# Design review: a nanobody against the repressor of iron proteins A

The starting design was a 120-residue nanobody set against the HTH-type transcriptional repressor of iron proteins A from Gammaproteobacteria.

Target: MLQVSPLLHQLLLSACQLPLLYHEDGHDGALIELVLHELKAASPLPMFTPLPQSAPLVALCSDFLRQPDIHSTPEQWAARLNKSARTFHRLFRQQTGMAFRDWRQQACVMYALTALREGRTITDVALSLGYEHPAAFTSMFRKTIGQAPTAFVRQMNGGPV

Starting nanobody: QVQLQESGGGSVQAGGSLRLSCVASGSISRILLMDWYRQAPGKQRELVAGIFSNGSTTYGDFVKGRFTISRDNAKNTVYLQMDSLKPEDTAVYYCAAFALTRSGFYSYYWGHGTQVTVSS

A model of the two together, with the target as the first chain:
């Protein structure tokens, strides 16, 4: 989900009213520069699964991406690395740029997108990721992507006219 | 909205190479995934290759290392390098993209396709 600050939201609305040829050195130019600054600072939708740089963490991430499990815990990963949970969270964020929980969720969504494009059913994909019920998977997918998995599959199957 | 324009299709002898390009344009905030599909006459459309925004790639089993997908994020362009082409690769190749527009929603967009013909 893209996070748009209240400031950025209002700036975008105001920018939509500008003429095609605006005066760069006045109010309109200042508005555009602030919009550009706020876009760079905006918290975009999380990037799919950046990989870490150190060999042990790369191995864990690579193994996880082959068959993601929504129930994997940072404590399990920390134990495999002989680190405390606190050290693991810091190291993971340092090397990937994102929190483990967010990274895990994006890995699950990326797996889901691939599996759905290969023709697997939504129910089968949800079970593969560790969801007991498709509804929980649908909620996670919608929260991350902004639409239900059924909508994605429908669009993909529509194809060129 | 988003428009996809394929190019680089054409005719080639078996064993030859082609490079397909697809440019995405329009009110795009982010492209999460770009795909190549193909459809031969009388057959179902099938995924050839896909590339996520993080560079992760997927290939159909029939590709067997002959094709390479890549992208240029600055140009919103995806490429399909097709080497060691066979007559059975003859099909219409379609670009597709899963993209976020100013509306704040992801949608799946399709190109119009480009013909690839491989003669023996």
């Amino acid at each position: 989900m893209l996070q748009v600050s209240p400031l950025l939201h209002q700036l975008l609305l105001s920018a939509c009213q500008l003429p095609l040829l605006y005066h760069e050195d006045g109010h309109d130019g200042a508005l555009i520069e602030l919009v550009l600054h706020e876009l760079k600072a905006a918290s975009p939708l999380p990037m799919f699964t950046p990989l870490p740089q150190s060999a042990p963490l790369v191995a864990l991430c690579s193994d996880f991406l082959r068959q993601p499990d929504i129930h994997s815990t940072p404590e399990q990963w920390a134990a495999r690395l002989n680190k405390s949970a606190r050290t693991f969270h810091r190291l993971f964020r340092q090397q990937t740029g994102m929190a483990f929980r967010d990274w895990r969720q994006q890995a699950c969504v990326m797996y889901a997108l691939t599996a759905l494009r290969e023709g697997r059913t939504i129910t089968d994909v949800a079970l593969s990721l560790g969801y007991e019920h498709p509804a929980a998977f649908t909620s996670m997918f919608r929260k991350t992507i902004g639409q239900a998995p059924t909508a994605f599959v429908r669009q993909m199957n529509g194809g060129p006219v | 909205q988003v428009q996809l324009q394929e190019s680089g299709g054409g005719s080639v002898q078996a064993g030859g190479s082609l490079r397909l390009s697809c440019v995405a344009s329009g009110s795009i905030s982010r492209i999460l995934l770009m795909d190549w599909y193909r459809q031969a006459p009388g057959k179902q459309r099938e995924l050839v290759a896909g590339i996520f925004s993080n560079g992760s790639t997927t290939y159909g089993d029939f590709v067997k290392g002959r094709f390479t997908i890549s992208r240029d994020n600055a140009k919103n362009t995806v490429y399909l390098q097709m080497d060691s082409l066979k007559p059975e690769d003859t099909a219409v190749y379609y670009c597709a993209a899963f993209a976020l527009t100013r509306s704040g929603f992801y949608s799946y967009y399709w190109g119009h396709g480009t013909q690839v013909t491989v003669s023996s």

Residues are numbered sequentially along each chain, not by an antibody scheme. All structures and rankings here came from prediction, not measurement.

The nanobody used its three CDR loops and part of its framework. CDR1 lay against the target's Met47 and Phe48 and formed a salt bridge from Asp35 to target Arg117. CDR2 met target Phe48 and the helix bearing Met110, Leu113 and Thr114. CDR3 reached target Leu45 and the stretch from Ile145 to Met156, while the framework covered the target's C-terminal tail.

Each trial was compared with the parent, meaning the best design up to that point.

## Trial 1: F98E/Y108H

F98E/Y108H ranked far worse than the parent. In CDR3, Phe98 had rested against target Ile145, Gln147 and Phe152, and Tyr108 against target Phe152, Gln155 and Met156. The variant could not be placed reliably. Putting a charge and a smaller, more polar ring on this largely hydrophobic surface was probably costly.

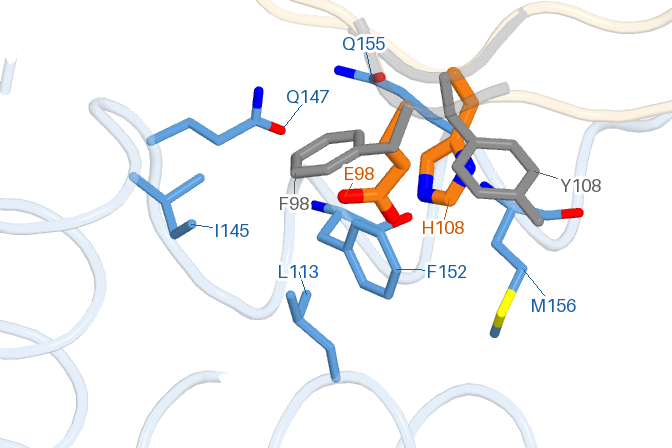
F98E/Y108H overlaid on the parent's pose near target Ile145, Phe152 and Met156, with old side chains gray, new ones orange and target residues blue. Each close-up shows one of several predicted models, with close polar atoms joined by dashes; the text follows the consensus of the predictions, so the two can differ.

## Trial 2: G50L/N54Y

The CDR2 pair G50L/N54Y ranked much lower. Gly50 had only grazed target Arg117, and Asn54 had leaned on target Phe48. No dependable pose emerged. Both substitutions added bulk, so crowding was a plausible cause.

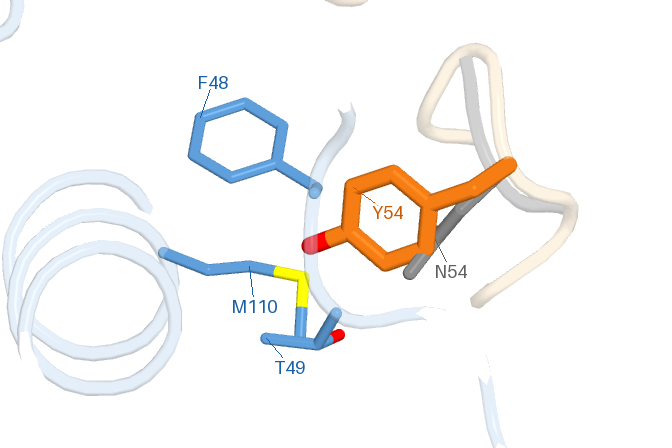
N54Y overlaid on the parent's pose beside target Phe48, Thr49 and Met110.

## Trial 3: D35E/Y106W

With D35E/Y106W, the design ranked far worse. Asp35 had paired with target Arg117, while Tyr106 in CDR3 had touched target Leu45 and made a backbone hydrogen bond to Gln147. The new pose was uncertain. Glutamate kept the charge and tryptophan the aromatic character, suggesting that size or geometry mattered at one or both sites.

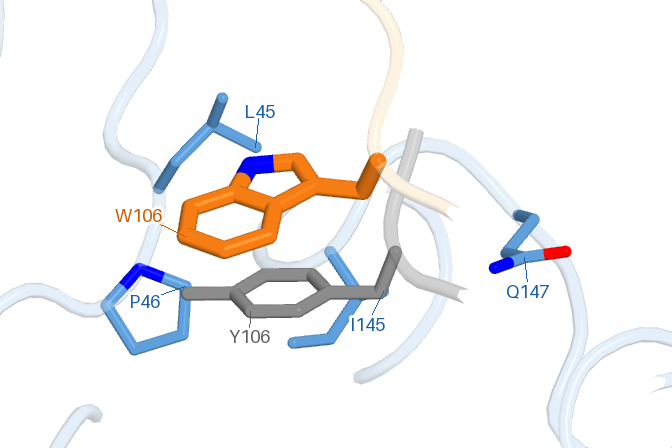
Y106W near target Leu45, Pro46, Ile145 and Gln147.

## Trial 4: F52I/T58S

F52I/T58S ranked higher and became the parent. In CDR2, Phe52 had spanned target Phe48, Met110 and Leu113, whereas Ile52 kept only Met110. Ser58 traded threonine's contact with target Thr114 for hydrogen bonds to Arg117 and Glu118.

The pose shifted, bringing binder Leu32 onto target Met110 and Leu113. The smaller side chains may have let the nanobody settle better against this helix, though neither was tested alone.

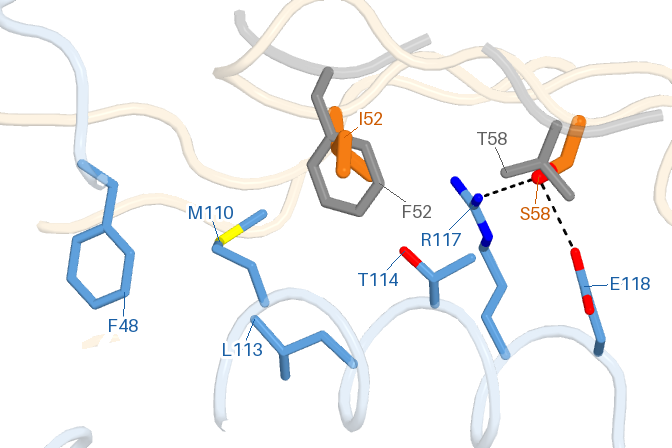
F52I/T58S with target Phe48, Met110, Leu113, Thr114, Arg117 and Glu118.

## Trial 5: R30F/S56R

R30F/S56R ranked better and was carried forward. In CDR1, Arg30 had touched target Phe48, while Phe30 covered Pro46, Met47 and Phe48, a nonpolar stretch suited to an aromatic ring. In CDR2, Ser56 had made no lasting contact, but Arg56 reached target Tyr111 and Thr114 and hydrogen-bonded to the Leu65 backbone. Either extension of the interface could have helped.

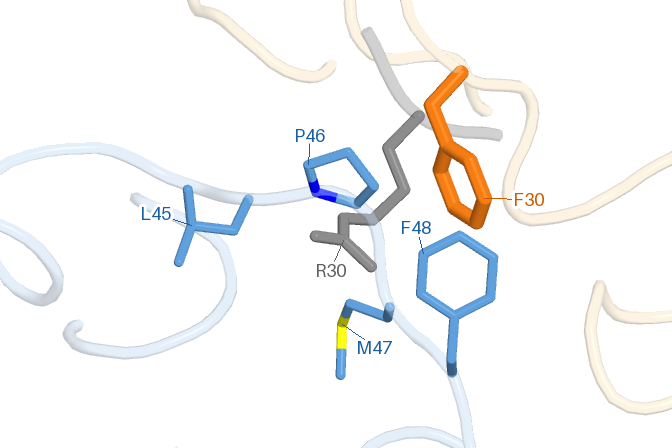
R30F beside target Leu45, Pro46, Met47 and Phe48.

## Trial 6: I51V/R56F

The CDR2 substitutions I51V/R56F ranked higher than the parent and replaced it. Binder position 51 only brushed target Arg117, before and after. Phe56 gave up arginine's hydrogen bond and its contacts with target Tyr111 and Thr114, resting instead against Leu65. Framework Trp110 also regained target Met156. Hydrophobic contact may have suited Leu65 better, but the contacts did not clearly explain the gain.

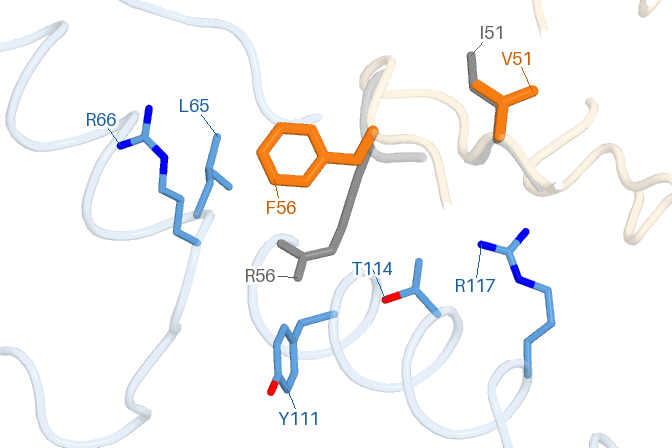
I51V/R56F with target Leu65, Tyr111, Thr114 and Arg117.

## Trial 7: I52L/Y106F

I52L/Y106F ranked far lower. In the parent, Ile52 had come to touch target Met110, Leu113 and Thr114, but Leu52 held only Met110. Phe106, lacking tyrosine's hydroxyl, lost the hydrogen bond to the target's Leu45 backbone and the contact with Pro44. Binder Ser53 also lost its hydrogen bond to the target's Met47 backbone. Conservative as they looked, the substitutions apparently loosened the fit to both helix and loop.

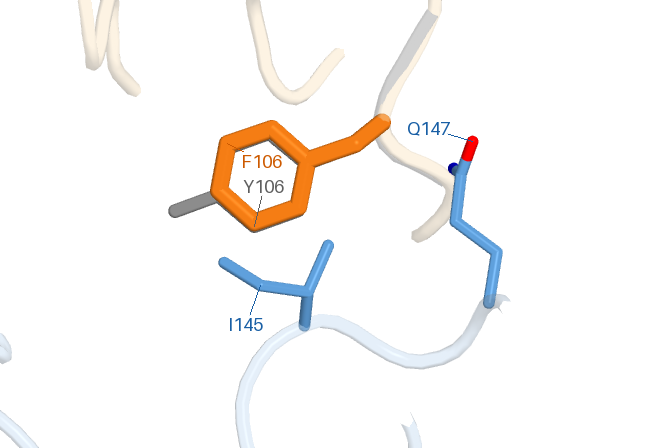
Y106F near target Ile145 and Gln147, with the parent overlaid on the new pose.

## Trial 8: L33S/F98L

The design carrying L33S/F98L ranked much worse. Leu33 in CDR1 had lain against target Arg117 and Phe152, whereas Ser33 scarcely reached Arg117. Leu98 kept target Phe152 and picked up Leu113, but lost Ile145 and Gln147. Shrinking both side chains probably left the surface around Phe152 underfilled.

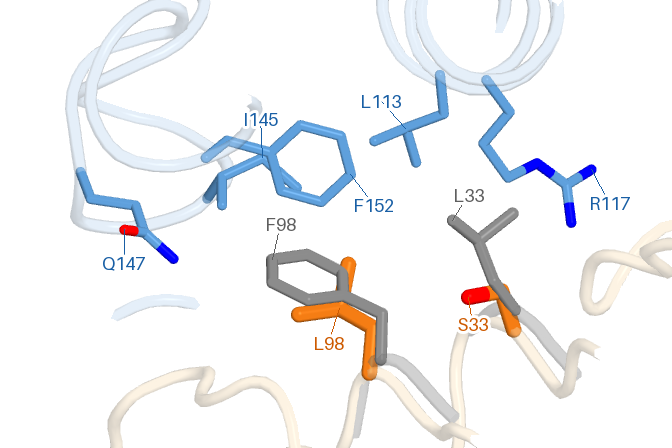
L33S/F98L with target Leu113, Arg117, Ile145, Gln147 and Phe152.

## Trial 9: F30L/G104S

F30L/G104S ranked below the parent. Leu30 retained target Pro46 and Phe48 but lost Met47. Gly104 in CDR3 had skimmed target Pro44, and Ser104 made no consistent contact. The hydrogen bonds from binder Ser53 and Asn54 to the target loop also disappeared, suggesting that leucine supported this region less well than the broader ring.

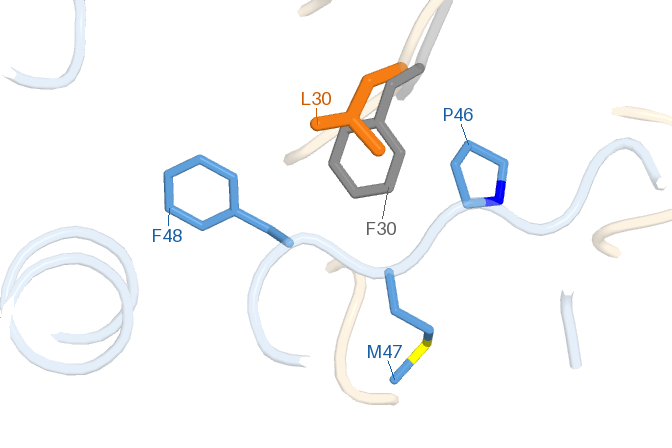
F30L beside target Pro46, Met47 and Phe48, with the parent overlaid on the new pose.

## Trial 10: I52E/L100Q

After I52E/L100Q, the design ranked far worse. Glu52 kept only target Met110, and Gln100 in CDR3 lost leucine's contacts with target Pro44, Leu45 and Pro46. The pose moved as well. Both sites offered mostly nonpolar partners, which likely gave these polar groups little in return for leaving water.

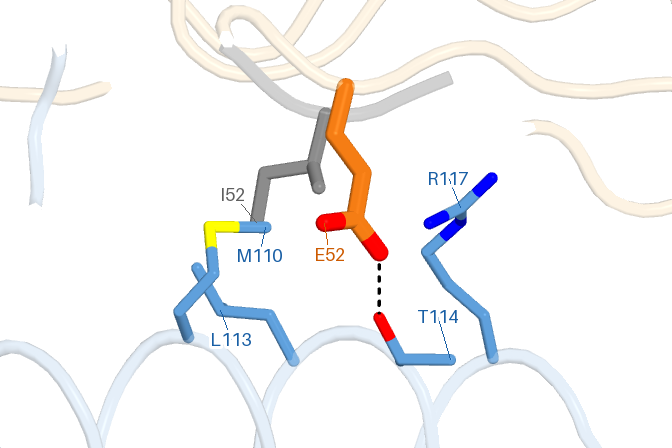
I52E near target Met110, Leu113, Thr114 and Arg117.

## Trial 11: S58V/S107K

S58V/S107K ranked about level with the parent, which was kept. Val58 replaced serine's hydrogen bonds to target Arg117 and Glu118 with simple contact against Glu118. Position 107 in CDR3 stayed at the fringe of target Gln155. The Ser58 hydrogen bonds therefore seemed dispensable.

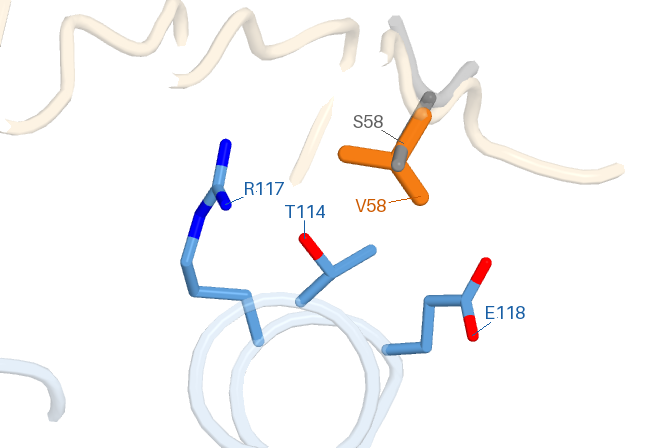
S58V beside target Thr114, Arg117 and Glu118.

## Trial 12: D35Y/Y106M

D35Y/Y106M ranked much lower. Tyr35 removed the charge that had paired with target Arg117, and Met106 removed the ring and hydroxyl that had engaged target Pro44, Leu45 and Ile145. The prediction found no trustworthy placement, and either loss could have been responsible.

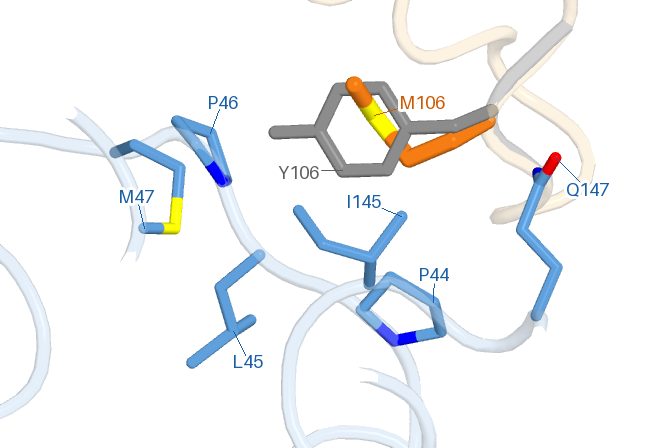
Y106M overlaid on the parent's pose near target Pro44, Leu45, Ile145 and Gln147.

## Trial 13: F30Y/G50Q

The pair F30Y/G50Q ranked far below the parent. Tyr30 held target Pro46 but lost Met47 and Phe48. Gln50 reached target Thr114 and hydrogen-bonded to Arg117, yet binder Leu47 lost Arg117 and Ile52 lost Thr114. As with leucine earlier, filling the space at Gly50 may have displaced its neighbours, although the added hydroxyl at position 30 could also have interfered.

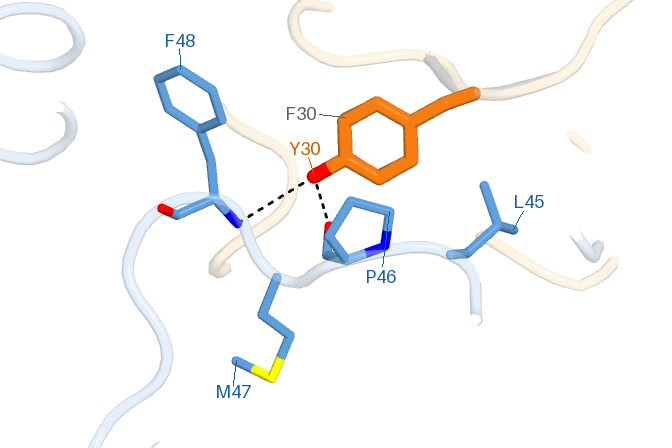
F30Y beside target Pro46, Met47 and Phe48, with the parent overlaid on the new pose.

## Trial 14: F30K/I52F

F30K/I52F ranked much worse. Lys30 made only a glancing contact with target Pro46. Phe52 recovered target Phe48 but lost Thr114, and in the shifted pose binder Leu32 left target Leu113 and Leu33 left Phe152. This near reversal of earlier substitutions fitted a preference for a nonpolar ring at 30 and a compact side chain at 52.

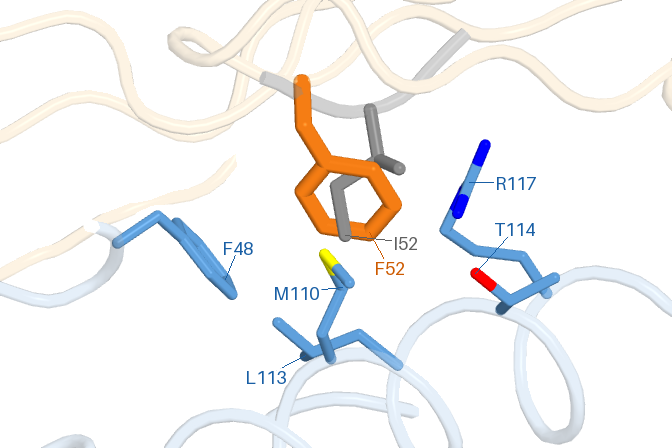
I52F with target Phe48, Met110, Leu113 and Thr114.

## Trial 15: L32N/I52L

With L32N/I52L, the design ranked lower. Leu32 had bridged target Met47 and Leu113, whereas Asn32 only grazed them. Leu52 kept target Met110 and Thr114 but lost Leu113. An amide was probably a poor substitute between these hydrophobic residues. The drop was smaller than in trial 7, which also carried I52L, hinting that Y106F had contributed there.

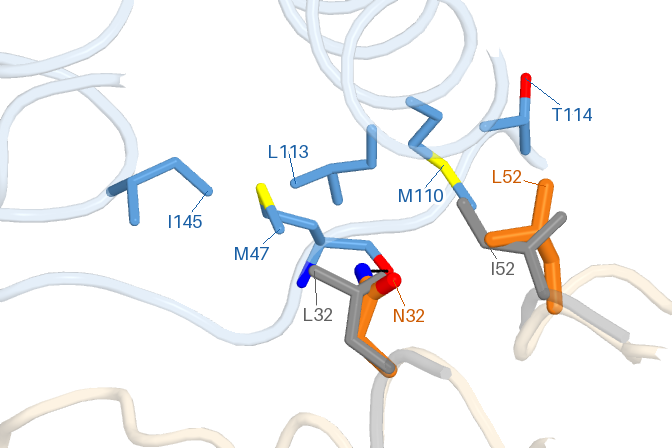
L32N/I52L with target Met47, Met110, Leu113 and Thr114.

## The final design

The best design came from trial 6 and carried R30F/I51V/F52I/S56F/T58S relative to the start. It ranked far better than the starting nanobody, and its interface was predicted with confidence.

Final nanobody: QVQLQESGGGSVQAGGSLRLSCVASGSISFILLMDWYRQAPGKQRELVAGVISNGFTSYGDFVKGRFTISRDNAKNTVYLQMDSLKPEDTAVYYCAAFALTRSGFYSYYWGHGTQVTVSS

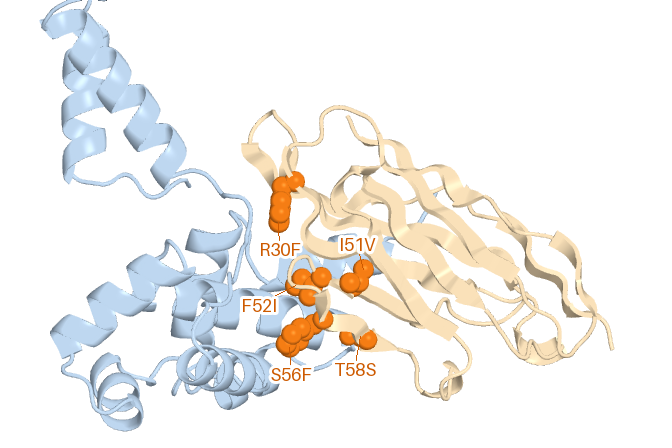
The final complex, with the target pale blue, the nanobody pale orange and side chains that differ from the start as orange spheres.

## What this target wants from a binder

Because substitutions came in pairs, preferences at single positions remained inferences. The predictions favored hydrophobic cover for the target's Pro44 to Phe48 loop, supplied by binder Phe30, Leu32 and Leu100, with backbone atoms of that loop hydrogen-bonded by Ser53 and Tyr106. They favored compact, branched Ile52 against target Met110, Leu113 and Thr114, and Phe56 against target Leu65. Around target Phe152, they favored binder Leu33 and the rings of Phe98 and Tyr108, with framework Trp110 covering the tail. Target Arg117 was best matched by the short acid Asp35, with Gly50 leaving room nearby.

Binder positions 58 and 107 appeared tolerant. The predictions argued against charged or polar replacements at the hydrophobic sites, added bulk at 50, and even close chemical relatives of Phe30, Asp35, Ile52 and Tyr106.